Scientist: How does a small helical binder cover greasy side chains interspersed with lysines, arginines and histidines? That is the problem posed by this site on a PRELI/MSF1 domain-containing protein from the CUG-Ser1 clade.

The target sequence is: MVQFIEHSHLYNHDFSTASLAYLNRYPNPYAKHVKSSDTLEHCIDEDGRLRTTRLVVKTGRLPQFIKPFLGTSLDSWIIEKSVIDPKGKILLSYTANVDHRKLLKVEEYLKYSCEDGINTLVESKVKFSSNFVGLKQKIEQWSHNRFLSNISNSREGLKFVMNRLKERGGLWYRERDTSSLL

The starting minibinder, our first reference, is: SFLEKLKKLKPDEREEVRRVAEIFVLLPILSNDSGEFTDEDVRELKEMIEELLRRIERDRDRDRDR

Colleague: The binder's second and third helices face much of that surface. All structures and binding outcomes here are computed, and none is measured.

Scientist: Is the binder double swap N32H+I49F likely to harm binding?

Colleague: No, it is likely neutral. Loop residue N32 only grazes the target, whereas histidine hydrogen-bonds to target E108. In the third helix, F49 keeps isoleucine's contact with target F65 and adds I66. Those additions bring no clear gain, so the reference stays.

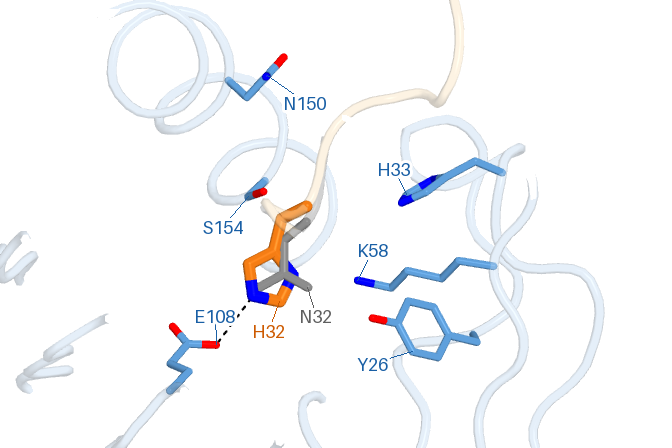
N32H near target H33, K58 and E108, with the old side chain gray, the new one orange and target residues blue. Here and below, any dashes link polar atoms that lie close in one sampled model; the text follows the consensus of the predictions, so the two can differ.

Scientist: Would R18K+E22D make the binder better?

Colleague: Probably not; it looks unchanged. Both second-helix swaps preserve charge. K18 keeps target L70 but loses F69. The shorter D22 gives up target L70, L103 and a hydrogen bond to H100, touching L74 instead. That bond seems dispensable, though neither swap is kept.

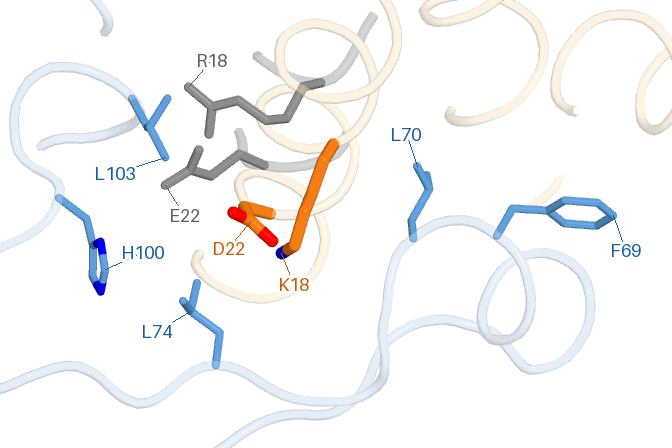
R18K and E22D among target F69, L70, L74, H100 and L103.

Scientist: How does F37V+L45K compare with the reference in predicted affinity?

Colleague: It falls short, and the model cannot place it reliably. Loop residue F37 only brushes target R61 and P63, but L45, in the third helix, rests against target F65 and I66. A charge on that greasy patch is the likelier culprit, though the swaps come together.

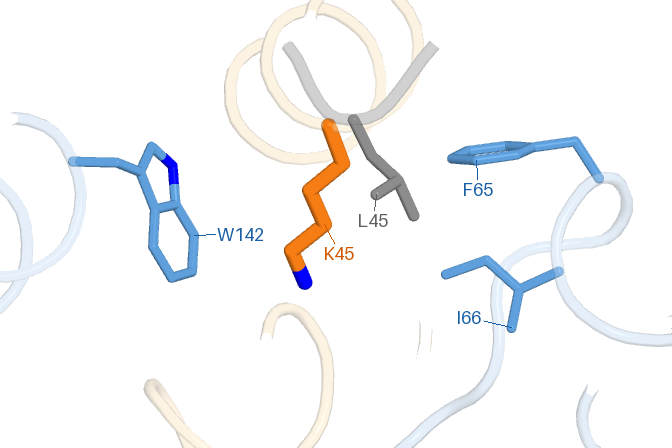
L45K beside target F65, I66 and W142.

Scientist: Does L3Q+L45K raise, lower or preserve predicted binding?

Colleague: It lowers it sharply, again with no trustworthy pose. L3, in the first helix, originally touches target F65, so both swaps put polar groups where leucines meet that ring. The recurrence of L45K strengthens the suspicion against it.

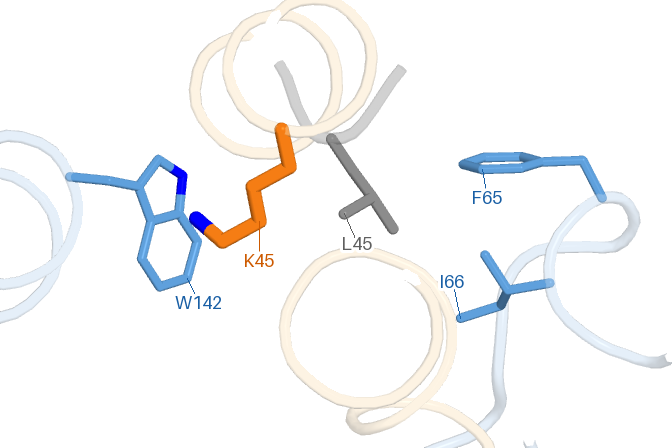
L45K near target F65, I66 and W142, with the variant laid onto the earlier pose.

Scientist: Is R19A+L45A likely to be harmful?

Colleague: Yes, likely very harmful, and its placement is uncertain. The swaps remove the second helix's R19, which lies against target L103 and F132, and shrink the side chain covering target F65 and I66. Alanine is uncharged, so position 45 may need bulk too, although losing R19 could contribute. The starting design remains the reference.

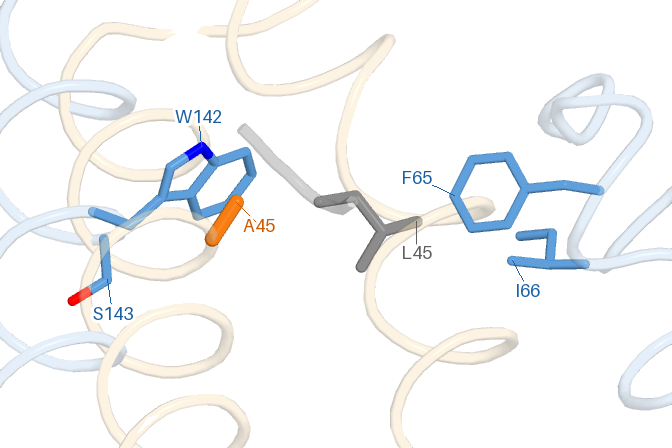
L45A near target F65, I66 and W142, with the variant overlaid on the earlier pose.

Scientist: Would V25T+L26F+D41V improve the binder?

Colleague: Probably not; it looks about the same, though the pose shifts. In the second helix, T25 trades target L62 for G60, while F26 leaves L74 and reaches N97 and V106. In the third, V41 loses aspartate's salt bridge to target R146. Gains and losses may cancel, and nothing carries forward.

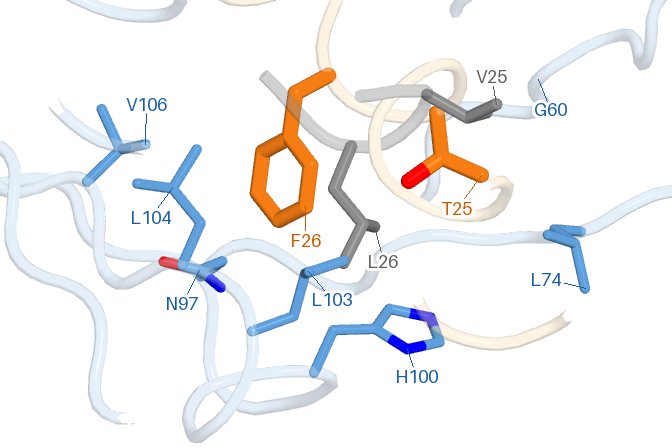
V25T and L26F among target G60, L74, N97, H100, L104 and V106.

Scientist: How does L27I+N32G compare in predicted affinity?

Colleague: It outperforms the reference and replaces it. In the second helix, I27 keeps target W142 and S143, gives up L104 and F128, and meets R146. G32 makes a backbone hydrogen bond to target K58, which asparagine lacks. Glycine's flexibility may let the loop settle closer, but the credit cannot be divided.

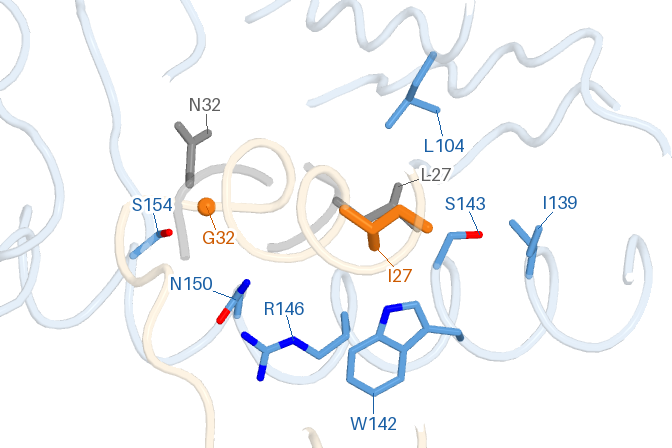
L27I and N32G with target L104, W142, S143, R146 and N150.

Scientist: Does E22V+G32S raise, lower or preserve modelled binding?

Colleague: It preserves it, so the reference stands. V22 still touches target L70 and L103 without glutamate's hydrogen bond to H100. S32 keeps the backbone bond to target K58 and adds bonds to H33 and N150. Evidently that loop arrangement does not strictly require glycine.

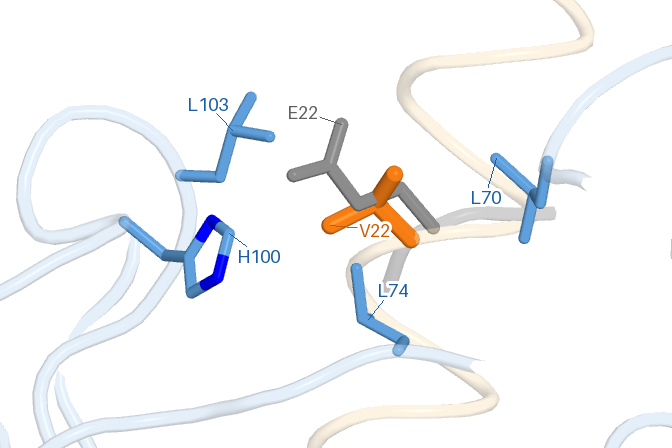
E22V beside target L70, L74, H100 and L103.

Scientist: Is F24L+F37N+V42Y likely to hurt binding?

Colleague: No, it is likely neutral. In the second helix, L24 still meets target W142 but loses a backbone hydrogen bond to it. Position 37 stays peripheral. In the third helix, Y42 adds target I66 to valine's P63 and F65. These swaps are dropped, but tolerance of F37N further implicates L45K in the F37V+L45K result.

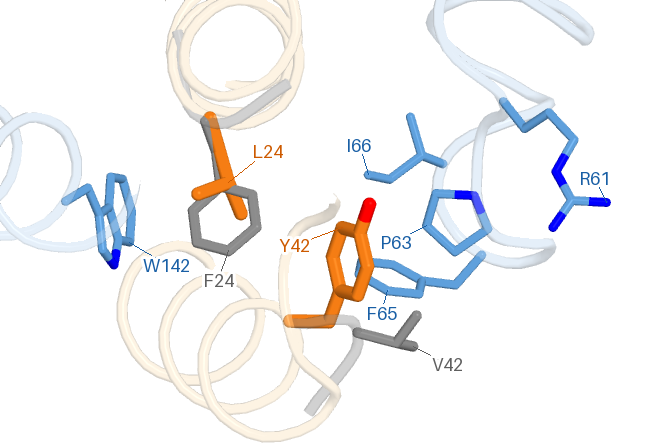
F24L and V42Y with target P63, F65, I66 and W142.

Scientist: Would L3E+L45F make the binder better?

Colleague: Probably, yes, and it becomes the reference. Position 3 now has no lasting target contact as either leucine or glutamate. F45 covers target F65 and I66, as leucine does, but with a broad aromatic face. Fuller coverage would fit the poor predictions with lysine and alanine here. Still, L3E comes along, and binder E47 gains a salt bridge to target K138.

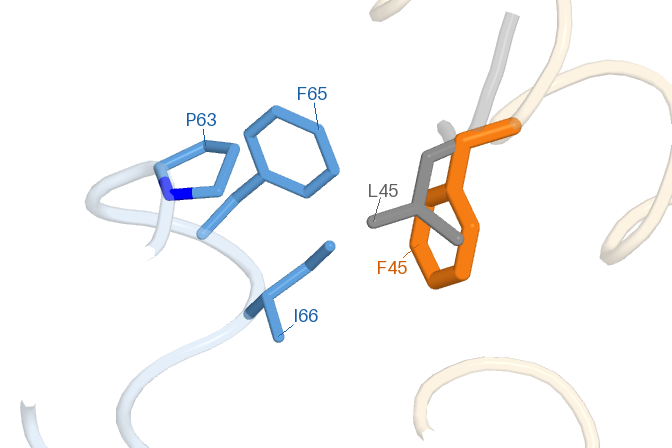
L45F against target P63, F65 and I66.

Scientist: How does I23Y+F24I+P28D compare in predicted affinity?

Colleague: It matches the reference closely and is set aside. All three sit in the second helix. Y23 extends isoleucine's contacts to target L104 and S130. I24 trades target I66 for I139 and loses the backbone bond to W142. D28 forms a salt bridge with target R146, which proline merely touches, and hydrogen-bonds to N150. The cost of stripping water from polar groups may offset those gains.

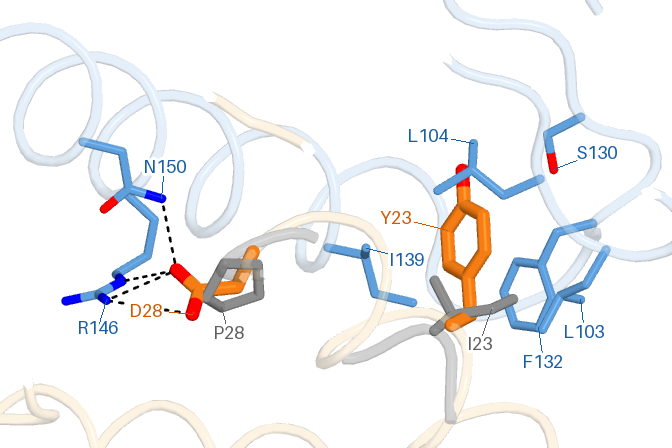
I23Y and P28D with target L104, S130, F132, R146 and N150.

Scientist: Does L6A+I23L+K46R raise, lower or preserve predicted binding?

Colleague: It raises it, giving a new reference. In the first helix, A6 still touches target F69 despite its smaller size. L23 keeps target L103, F132 and I139 and adds L104. In the third helix, R46 lies against target F65, where lysine has no steady contact. Leucine's helix preference and arginine's flat end could both help, but no swap is isolated.

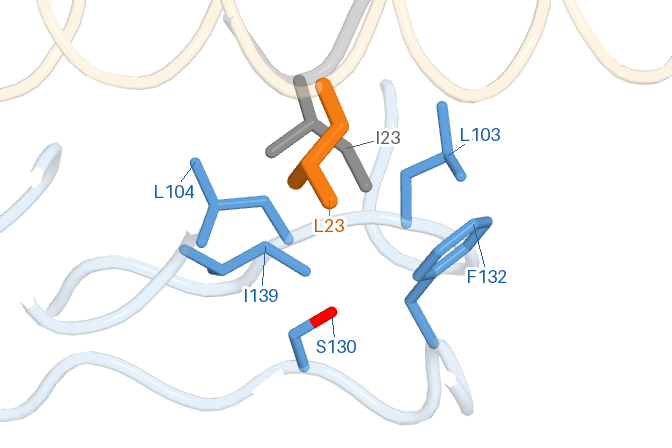
I23L among target L103, L104, F132 and I139.

Scientist: Is I29W+S34T likely to be harmful?

Colleague: No, likely neutral, and the reference holds. Late in the second helix, I29 lies along target K58, T59, G60 and L74. Tryptophan also reaches L62 and hydrogen-bonds to H33. Loop residue T34 adds a bond to target N150. Binder E22 meanwhile loses target H100 and L103, so the extra bulk may only redistribute contact.

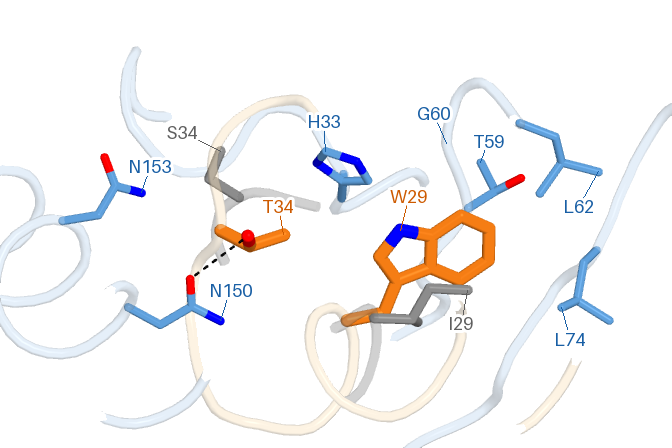
I29W and S34T with target H33, G60, L62, L74 and N150.

Scientist: Would L9D+M48D improve the binder?

Colleague: Probably not; it looks far worse and is dropped. Loop residue L9 touches target F69, and aspartate loses that contact, as does binder R14. In the third helix, M48 only skims target K138, whereas D48 forms a salt bridge with it and hydrogen-bonds to W142. Those bonds may not repay uncovering F69 and confining a charge beside W142. Aspartate also suits helices poorly.

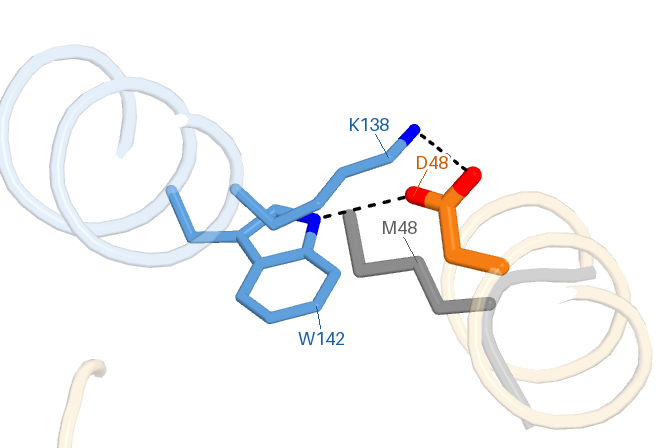
M48D beside target K138 and W142.

Scientist: How does P28H+L53M compare in predicted affinity?

Colleague: It outperforms the reference, and both swaps are kept. H28 retains proline's contact with target R146 but loses W142. Position 53, in the third helix, has no steady target contact either way. The contacts do not explain the gain. Removing proline might relax the helix, although the design containing P28D shows no improvement.

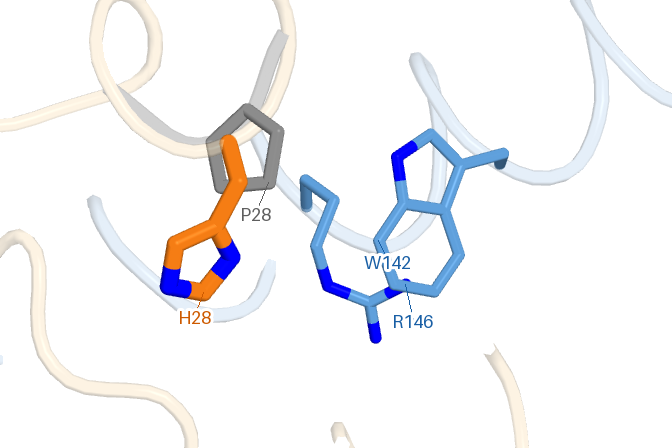
P28H beside target W142 and R146.

Scientist: Which design is best overall?

Colleague: That last one, with a confidently modelled interface and predicted binding far better than the start. It carries L3E+L6A+I23L+L27I+P28H+N32G+L45F+K46R+L53M.

Its sequence is: SFEEKAKKLKPDEREEVRRVAELFVLIHILSGDSGEFTDEDVREFREMIEELMRRIERDRDRDRDR

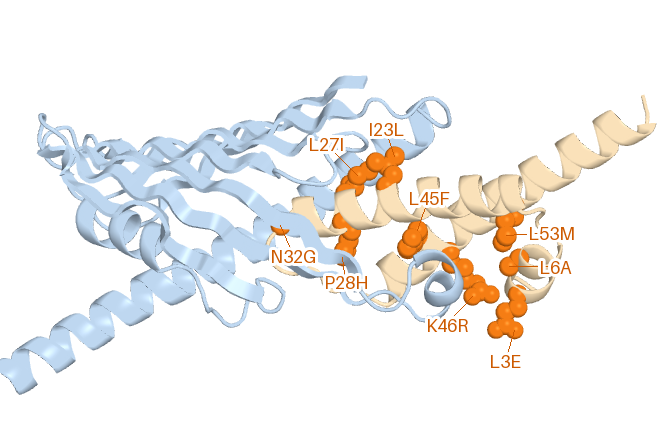
The final complex, with the target pale blue, the binder pale orange and side chains that differ from the start as orange spheres.

Scientist: What does this target want from a binder?

Colleague: The predictions favor hydrophobic coverage, with the caveat that every swap comes in a group. Binder position 45 suits a large nonpolar residue, phenylalanine in the best design, over target F65 and I66. Binder V42, R46 and I49 also gather around F65, while F2, A6, L9 and V17 cover target F69.

Along the binder's second helix, they favor aliphatic L23 by target L103, L104 and F132, nonpolar F24 and I27 against target W142, and aliphatic V25, I29 and L30 along the target's strands. A small residue at binder position 32 suits backbone bonding to target K58, while binder positions 22 and 37 appear tolerant.

They argue against lysine or alanine at binder position 45 and against aspartates together at 9 and 48. Extra hydrogen bonds and salt bridges often bring no predicted gain, so avoid trading hydrophobic coverage for them.